Minibinder variants against a Rhodococcus dehydratase domain

A tryptophan on a short helix, flanked by loops and strands, marks the binding site on this FAS1-like dehydratase domain-containing protein from Rhodococcus. The starting binder had 88 residues and four helices. All structures were predicted, and every effect on binding was judged from the modelled interface, not measured.

Target: MRSVIGTEFASSTSFPVAESDIRRWAMAVHYPEPPPARYWDTSDGHTLTAPPDFNPFAWMTTAGPDPQPGIYDPDKNFKKLGVEGAGLTRQVNGGIEVEYGVPIRAGDVVHSSSNISALTEREGKLGLMLFTTTETIWTNQDGDEVRRTKMTIIRY

Starting binder: HEKEKSKGKSKKFLKKALEYLRNLEKTTKDPKTKKLAQSAIKNLENLQNQGFFYSDTQMRSQVAEALSKLFYYDDKLFSSFFSYLKNN

The predicted pose of the binder on its target:
Amino acid sequence: MRSVIGTEFASSTSFPVAESDIRRWAMAVHYPEPPPARYWDTSDGHTLTAPPDFNPFAWMTTAGPDPQPGIYDPDKNFKKLGVEGAGLTRQVNGGIEVEYGVPIRAGDVVHSSSNISALTEREGKLGLMLFTTTETIWTNQDGDEVRRTKMTIIRY
Amino acid sequence: HEKEKSKGKSKKFLKKALEYLRNLEKTTKDPKTKKLAQSAIKNLENLQNQGFFYSDTQMRSQVAEALSKLFYYDDKLFSSFFSYLKNN
């Protein structure tokens, strides 16, 4: 199980970020306030910058024009690494840490790489508890880091 | 100060998004819209119950993410949702 730490289990590449995706995201995350007017600045030489928490992969989770509800498999990441999962069916969120790098701009292509960065097992009153930390690193087309996210999930 | 006010607004945004989606799930005649609405409702209910560790901006981004499949599937629902928010 710990032999998989640091091994990439998933990668993705976004489509070039569309201005309309940035604008729609800005409308959602600023509600009920109007988003800053800069999102509609069309002056020459202006390149639209996404909000810090913009996710260029949000609509790509269902590749293609016919999105489907996701099917959750908590052992999916272990299976991608060729190891047997723990078989634990219950899950709660254990926290998130985000480091922001260069901003995402319209036209950027974002590459995502995910690895398991930590595994901890504990025996509790409810049985085995598995703490899994996933690290996801986003880089743009120039190789610059745009975001680094660690997410911890507790399974039992 | 501003974090406190924003946190209240993100919880209100999540609550209104749930109201919209529950009505959409009940009233839509399109089976795909119904299934996507059901999935979004489940994600937002989980966020409401287990999202206490998210900051306000992360919470708002999670709401946007939960809605994204529905709005990608039918972009008229994007306008419908924000019209609902404006009038309610």
């Amino acid at each position: 199980m710990r032999s998989v730490i640091g091994t990439e289990f998933a990668s993705s590449t976004s489509f070039p970020v569309a201005e309309s995706d940035i604008r729609r995201w800005a409308m959602a995350v600023h509600y009920p306030e109007p988003p800053p007017a800069r999102y509609w600045d069309t002056s020459d030489g202006h390149t639209l910058t996404a909000p810090p928490d913009f996710n260029p992969f949000a609509w790509m989770t269902t590749a293609g024009p016919d999105p489907q509800p996701g099917i959750y498999d908590p052992d999916k990441n272990f299976k991608k690494l060729g190891v047997e999962g723990a078989g634990l069916t219950r899950q709660v969120n254990g926290g998130i840490e985000v480091e922001y790098g260069v901003p995402i701009r319209a036209g950027d292509v974002v590459h995502s790489s995910s690895n398991i960065s930590a595994l901890t097992e504990r025996e509790g009153k409810l049985g085995l508890m598995l703490f899994t930390t996933t690290e996801t690193i986003w880089t743009n087309q120039d190789g610059d880091e745009v975001r680094r996210t660690k997410m911890t999930i507790i399974r039992y | 100060h501003e974090k406190e006010k924003s946190k209240g607004k993100s919880k209100k945004f999540l609550k209104k998004a749930l109201e919209y989606l529950r009505n959409l799930e009940k009233t839509t005649k399109d089976p795909k819209t119904k299934k996507l609405a059901q999935s979004a409702i489940k994600n937002l209910e989980n966020l409401q119950n287990q999202g206490f560790f998210y900051s306000d901006t992360q919470m708002r981004s999670q709401v946007a993410e939960a809605l994204s499949k529905l709005f990608y599937y039918d972009d008229k629902l994007f306008s419908s949702f924000f019209s609902y928010l404006k009038n309610n």

Variant 1. Binder Lys32, in helix 2, was mutated to Gly. The lysine had formed a salt bridge with target Asp66 and a hydrogen bond to the Pro67 backbone. Computed binding went down, and the starting sequence remained the working design. No reliable pose emerged. Glycine could make neither side-chain interaction and may also have loosened the helix.

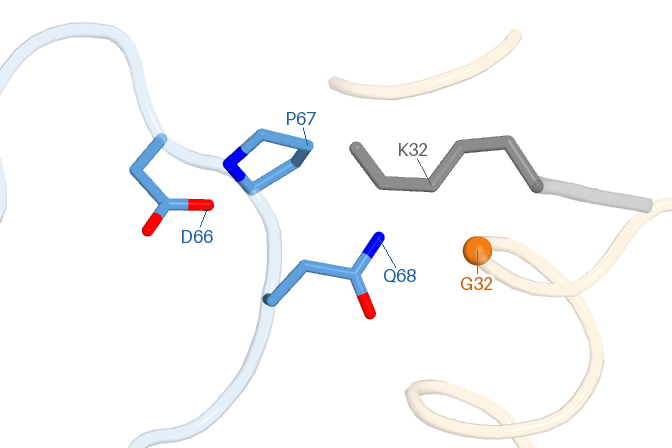
Lys32 to Gly near target Asp66, Pro67 and Gln68, with the old side chain gray, the new residue orange and target residues blue. These views use one predicted model apiece and draw its polar contacts as dashes; the text follows the consensus of the predictions, so the two can differ.

Variant 2. Lys35 to Leu in helix 2 came with Ala64 to Ser, Glu65 to Asp and Ser68 to Asp in helix 3. Lys35 had grazed target Pro69, Ala64 had rested on Trp25, and Glu65 and Ser68 had hydrogen-bonded to Asn55 and the Ala58 backbone, respectively. The variant underperformed badly in silico and was dropped. Its placement was uncertain. Added polarity against a largely nonpolar patch was a plausible cause, though no mutation could be singled out.

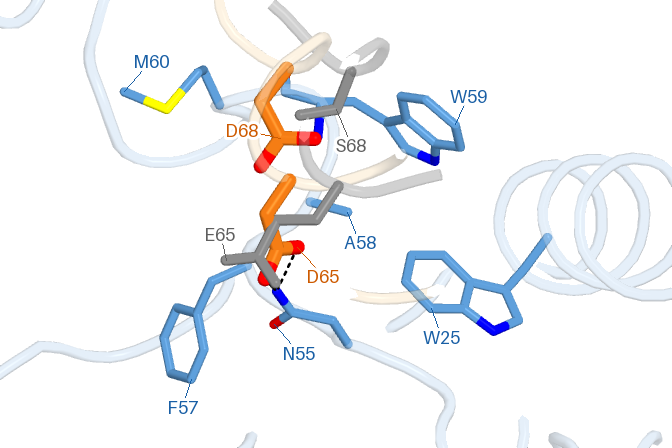
Ser68 to Asp and Glu65 to Asp near target Trp25, Asn55, Ala58 and Trp59.

Variant 3. In helix 1, Lys9 to Asn replaced the salt-bridge partner of target Glu33. Computed binding held level, so the mutation was not kept. Asn9 lay against Pro32 instead, suggesting that the ion pair was dispensable.

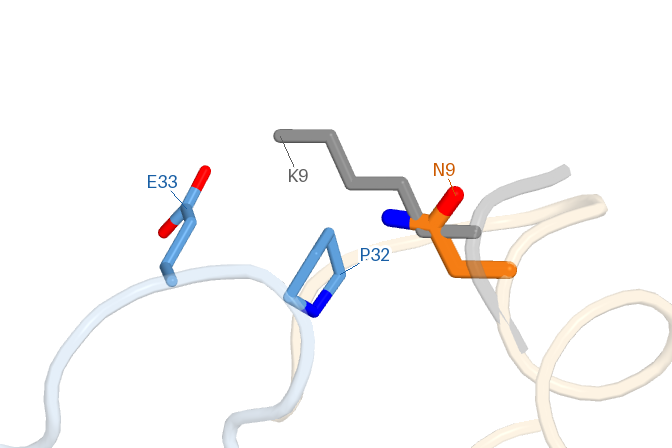
Lys9 to Asn beside target Pro32 and Glu33.

Variant 4. Ala64, the helix 3 residue touching target Trp25, was mutated to Val. Computed binding went up, and this became the working design. Valine kept Trp25 and also reached Ala28 and Trp59, while binder Lys69 settled against Pro67. The branched side chain probably filled hydrophobic space that alanine had left empty.

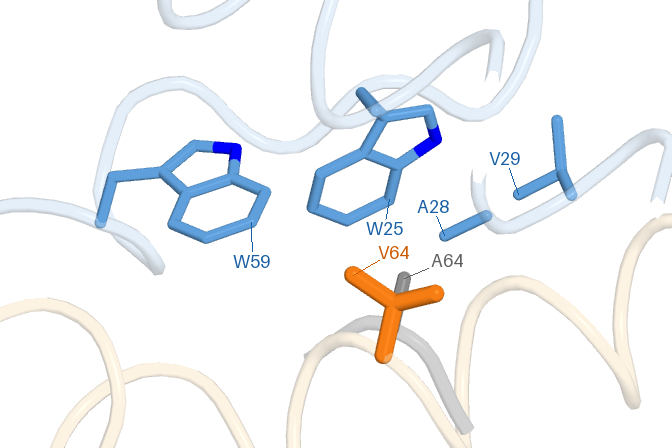
Ala64 to Val among target Trp25, Ala28, Val29 and Trp59.

Variant 5. Gln50 to Asn and Phe53 to Leu in helix 2 were combined with Ser61 to Ala and Ser68 to Phe in helix 3. Gln50 had brushed target Asn93, and Phe53 had skimmed Gly94 and Ile96. Ser61 had touched Trp25, while Ser68 had contacted Trp59 and hydrogen-bonded to the Ala58 backbone. The variant outperformed the working design in silico, and all four mutations were carried forward. Asn50 and Leu53 met Asn93, Ala61 met Asp53, and Phe68 lay against Arg24, Trp25 and Trp59. Binder Val64 gained Val29 and Asp75 paired with Arg24, while helix 2 lost its contacts with Pro67 and Pro69. An aromatic ring between the tryptophans was an appealing explanation, but this variant did not isolate it.

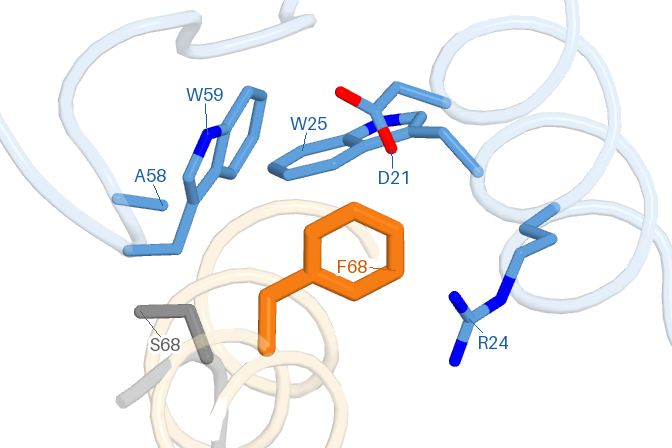
Ser68 to Phe among target Arg24, Trp25, Ala58 and Trp59.

Variant 6. Thr33 to Ile changed a helix 2 residue with no consistent target contact. Computed binding barely moved, and threonine was retained. Isoleucine also stayed clear of the target. Binder Asn50 lost its contact with Asn93 and Asp75 its salt bridge with Arg24, at no evident cost.

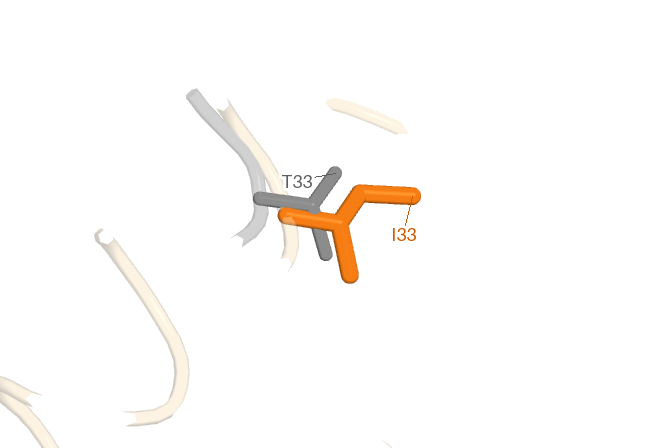
Thr33 to Ile, with no target residue close enough to be drawn.

Variant 7. Phe82, which lay in helix 4 against target Met27, Ala28 and Tyr31, was mutated to Tyr. Computed binding fell, so phenylalanine stayed. Tyrosine held only Met27, and the backbone hydrogen bond from binder Lys86 to Tyr31 disappeared. The added hydroxyl may have displaced the ring from a snug nonpolar seat.

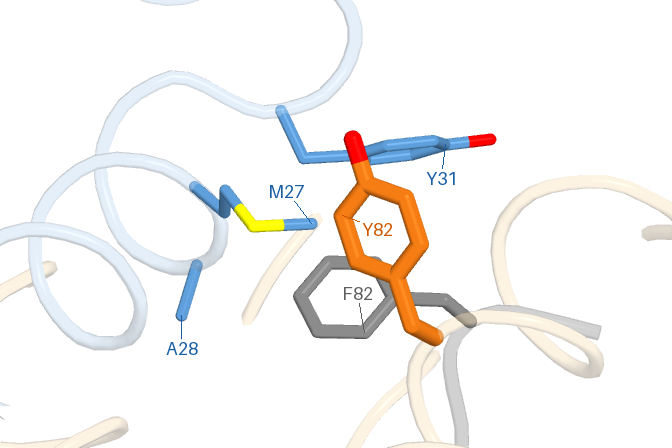
Phe82 to Tyr beside target Met27, Ala28 and Tyr31.

Variant 8. Further along helix 4, Leu85 to Phe altered another neighbour of target Tyr31. The variant underperformed in silico and was set aside. Phe85 still touched Tyr31, and binder Phe68 even gained Ala28, so the contacts did not explain the decline.

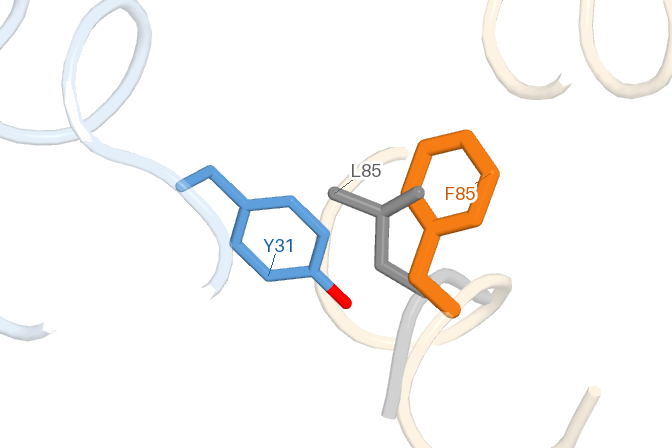
Leu85 to Phe next to target Tyr31.

Variant 9. Lys69, in helix 3, had been lying against target Trp59 and was mutated to Ser. Computed binding went down, and the mutation was discarded. Serine made no lasting contact, binder Tyr72 lost Met60, and Asp75 parted from Arg24. Lysine's long aliphatic stem may have helped to cover the Trp59 loop, though the cost could also have come from neighbouring shifts.

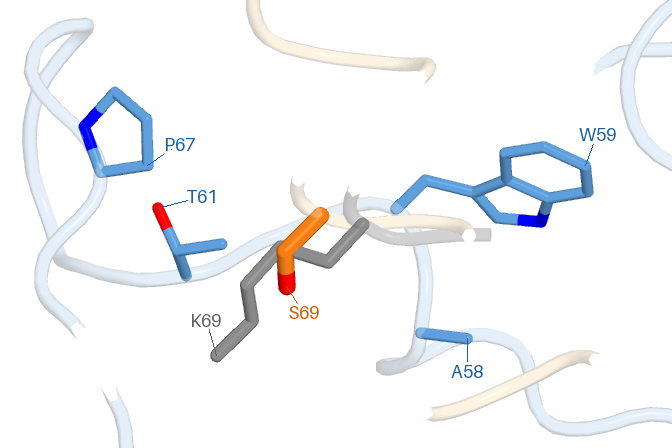
Lys69 to Ser near target Ala58, Trp59, Thr61 and Pro67.

Variant 10. The mutations were Glu65 to Asp and Phe68 to Leu in helix 3, with Asp75 to Trp and Leu85 to Thr in helix 4. Glu65 had hydrogen-bonded to target Asn55 and touched Ala58, and Phe68 had contacted Arg24 and both tryptophans. Asp75 had paired with Arg24, and Leu85 had rested on Tyr31. Computed binding dropped sharply, and none was kept. Asp65 held Asn55 but lost Ala58, Leu68 traded Arg24 for Ala58, Trp75 reached Arg24 and Trp59, and Thr85 stayed on Tyr31. With contacts still plentiful, the cause was unclear; smaller side chains at 65, 68 and 85 may have fitted less closely.

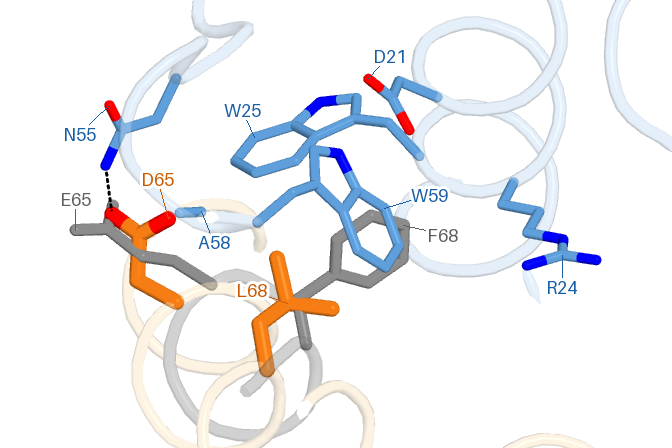
Phe68 to Leu and Glu65 to Asp near target Arg24, Trp25, Asn55 and Trp59.

Variant 11. Phe68 to Val was tested alone, at the position touching target Arg24, Trp25 and Trp59. It underperformed in silico, leaving the working design unchanged. Valine contacted Ala58 and Trp59 but fell short of Arg24 and Trp25, while binder Lys69 picked up Pro67. The site appeared to need a ring large enough to span this patch.

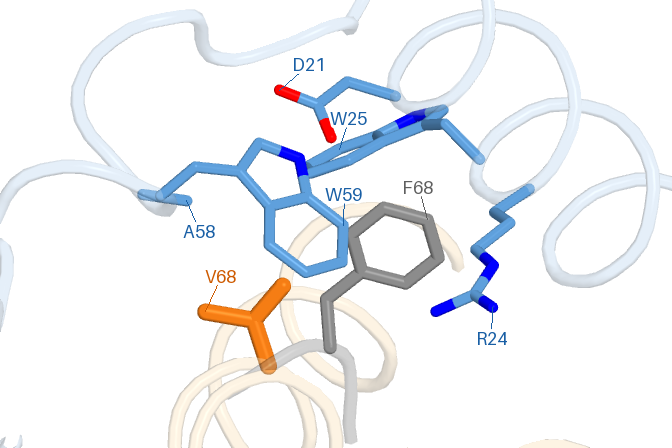
Phe68 to Val among target Arg24, Trp25, Ala58 and Trp59.

Variant 12. Asp75 to Pro replaced the helix 4 residue paired with target Arg24. Computed binding was essentially unchanged, and aspartate stayed. Proline made no regular contact, which implied that the salt bridge had contributed little, as is common for ion pairs exposed to water.

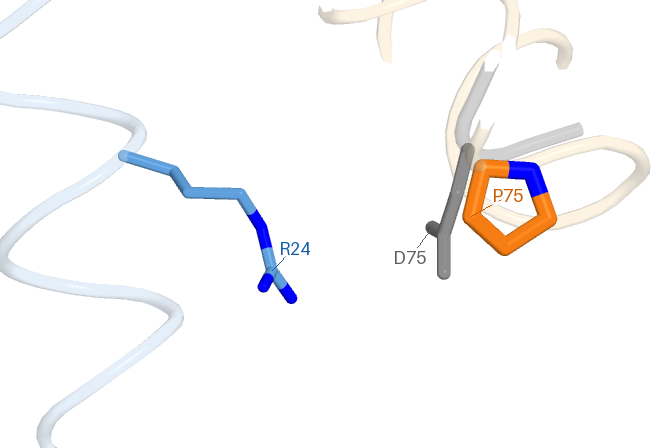
Asp75 to Pro near target Arg24.

Variant 13. Phe71, a helix 3 residue without a persistent target contact, was mutated to Trp. Computed binding rose, and the variant became the working design. Trp71 reached target Ala28, binder Phe68 and Tyr72 both gained Asp21, and Tyr72 hydrogen-bonded to it. The larger ring probably bridged a gap and helped to seat its neighbours.

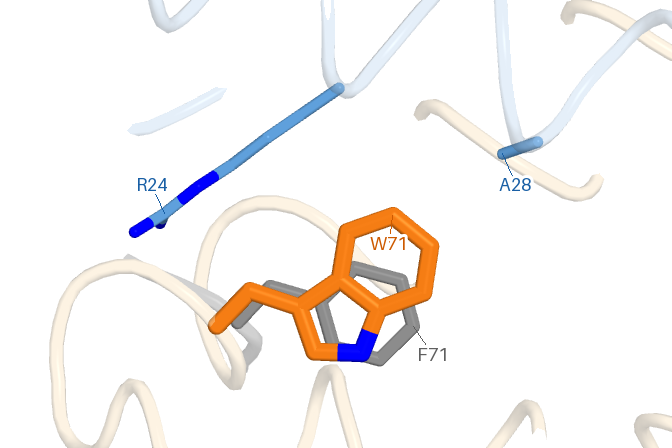
Phe71 to Trp beside target Arg24 and Ala28.

Variant 14. Gln58, hydrogen-bonded from helix 3 to target Tyr100, was mutated to Glu. The variant underperformed in silico and was not adopted. The hydrogen bond was gone, the new carboxylate sat close to target Asp53, and binder Glu65 lost Trp25. Since glutamate and glutamine are nearly identical in shape, charge repulsion was the likely reason.

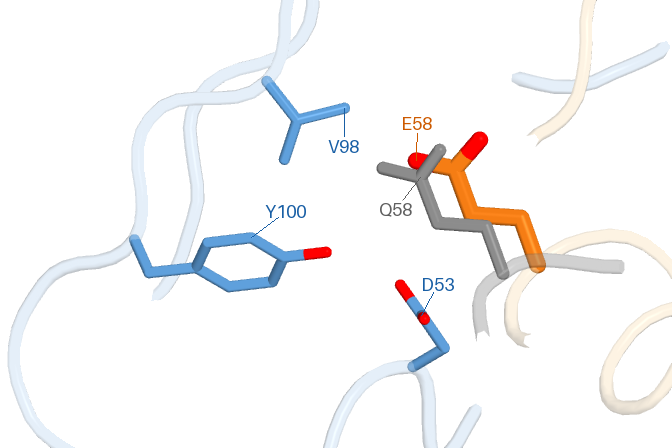
Gln58 to Glu near target Asp53, Val98 and Tyr100.

Variant 15. Phe13 to Thr, Asn50 to Gln, Lys69 to Trp and Tyr72 to Leu were made together. Phe13 had lightly touched target Ala28 and Tyr31, and Asn50 had grazed Asn93. Lys69 and Tyr72 had both leaned on Trp59, with Tyr72 also bonded to Asp21. Computed binding fell steeply, and the set was rejected. No dependable pose was found. Crowding by Trp69 or the loss of a polar partner for Asp21 might have contributed, but the effects could not be separated.

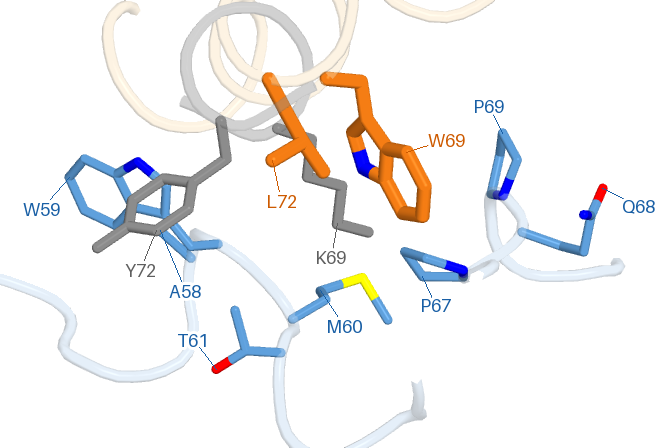
Lys69 to Trp and Tyr72 to Leu near target Trp59, Met60 and Pro67.

Variant 16. Tyr72 to Lys was tested alone, replacing the ring that touched target Trp59 and hydrogen-bonded to Asp21. The two designs performed alike in silico, and tyrosine was retained. Lysine touched both residues and formed a salt bridge with Asp21. Its nonpolar stem and charged tip apparently stood in for the ring and hydroxyl.

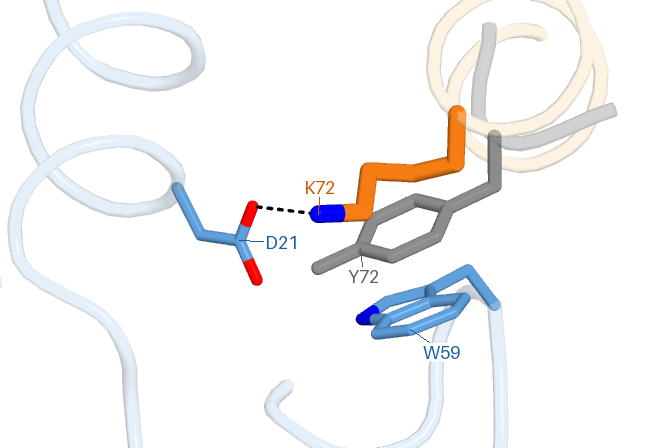
Tyr72 to Lys beside target Asp21 and Trp59.

Variant 17. Leu21 to Ala, Lys32 to Thr, Thr57 to Glu and Lys69 to Pro were combined. Leu21 and, by now, Lys32 had no stable target contact; Thr57 had brushed Asp53, and Lys69 had rested on Trp59. Computed binding stayed about level, and the working design stood. Ala21 and Thr32 remained clear of the target, Glu57 just reached Asp53, and Pro69 skimmed Ala58 and Thr62. Binder Trp71 gained a backbone hydrogen bond to Arg24, while Tyr72 lost its bond to Asp21. Lysine at 69 was thus replaceable in this setting, perhaps because gains offset losses.

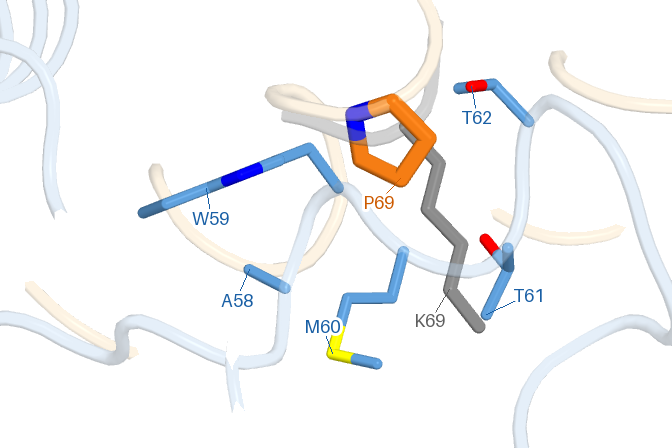
Lys69 to Pro near target Ala58, Trp59 and Thr62.

Variant 18. Arg60 to Thr, Phe68 to His and Tyr72 to Lys in helix 3 accompanied Lys86 to Phe in helix 4. Arg60 had hydrogen-bonded to the backbone of target Val29 and Tyr31, and Lys86 had made a backbone hydrogen bond with Tyr31. Phe68 had contacted Asp21, Arg24, Trp25 and Ala58, and Tyr72 had bridged Asp21 and Trp59. The variant underperformed by a wide margin in silico and was dropped. Thr60 merely touched Val29, His68 touched only Trp59, Phe86 grazed Tyr31, and binder Lys69 lost Trp59. Lys72 again paired with Asp21. As that mutation had been neutral alone, the lost backbone bonds and reduced packing at 68 were likelier causes.

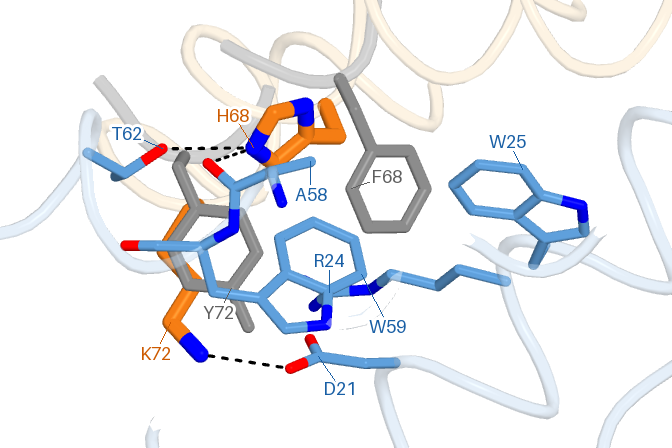
Phe68 to His and Tyr72 to Lys near target Asp21, Arg24, Trp25 and Trp59.

The best design overall was variant 13, carrying Gln50 to Asn, Phe53 to Leu, Ser61 to Ala, Ala64 to Val, Ser68 to Phe and Phe71 to Trp. It far outperformed the starting binder in silico, with a confidently predicted interface.

Final binder: HEKEKSKGKSKKFLKKALEYLRNLEKTTKDPKTKKLAQSAIKNLENLQNNGFLYSDTQMRAQVVEALFKLWYYDDKLFSSFFSYLKNN

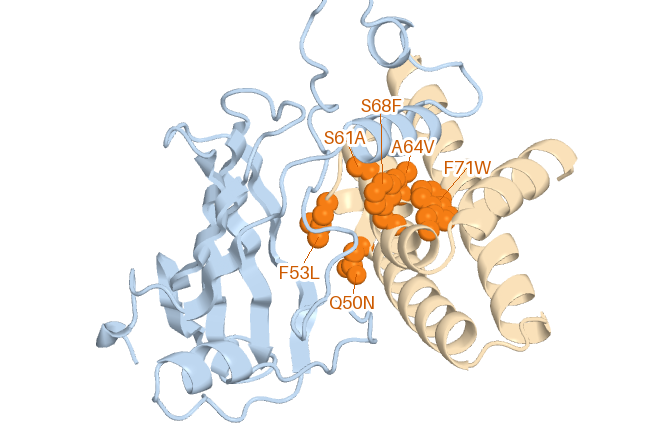
The whole final complex, with the target pale blue, the binder pale orange and the side chains that differ from the start as orange spheres.

The predictions favored close hydrophobic packing by binder helix 3 around target Trp25, Ala28 and Trp59: valine at 64, phenylalanine at 68 and tryptophan at 71. In helix 4, they preferred phenylalanine at 82 and leucine at 85 for the surface around Met27 and Tyr31. Around this core, they favored neutral glutamine at 58 for Tyr100 and a long, polar-tipped residue at 72, tyrosine or lysine, for Trp59 and Asp21. Arg60, bonded to the target backbone, and Glu65, bonded to Asn55, also looked worth keeping, although neither was mutated alone.

The salt bridges to target Glu33 and Arg24 appeared optional. The changes to avoid, by these predictions, were a smaller side chain at binder position 68, serine at 69, a negative charge at 58 beside target Asp53, a hydroxyl at 82, an aromatic ring at 85 and, at least in the starting design, glycine at 32.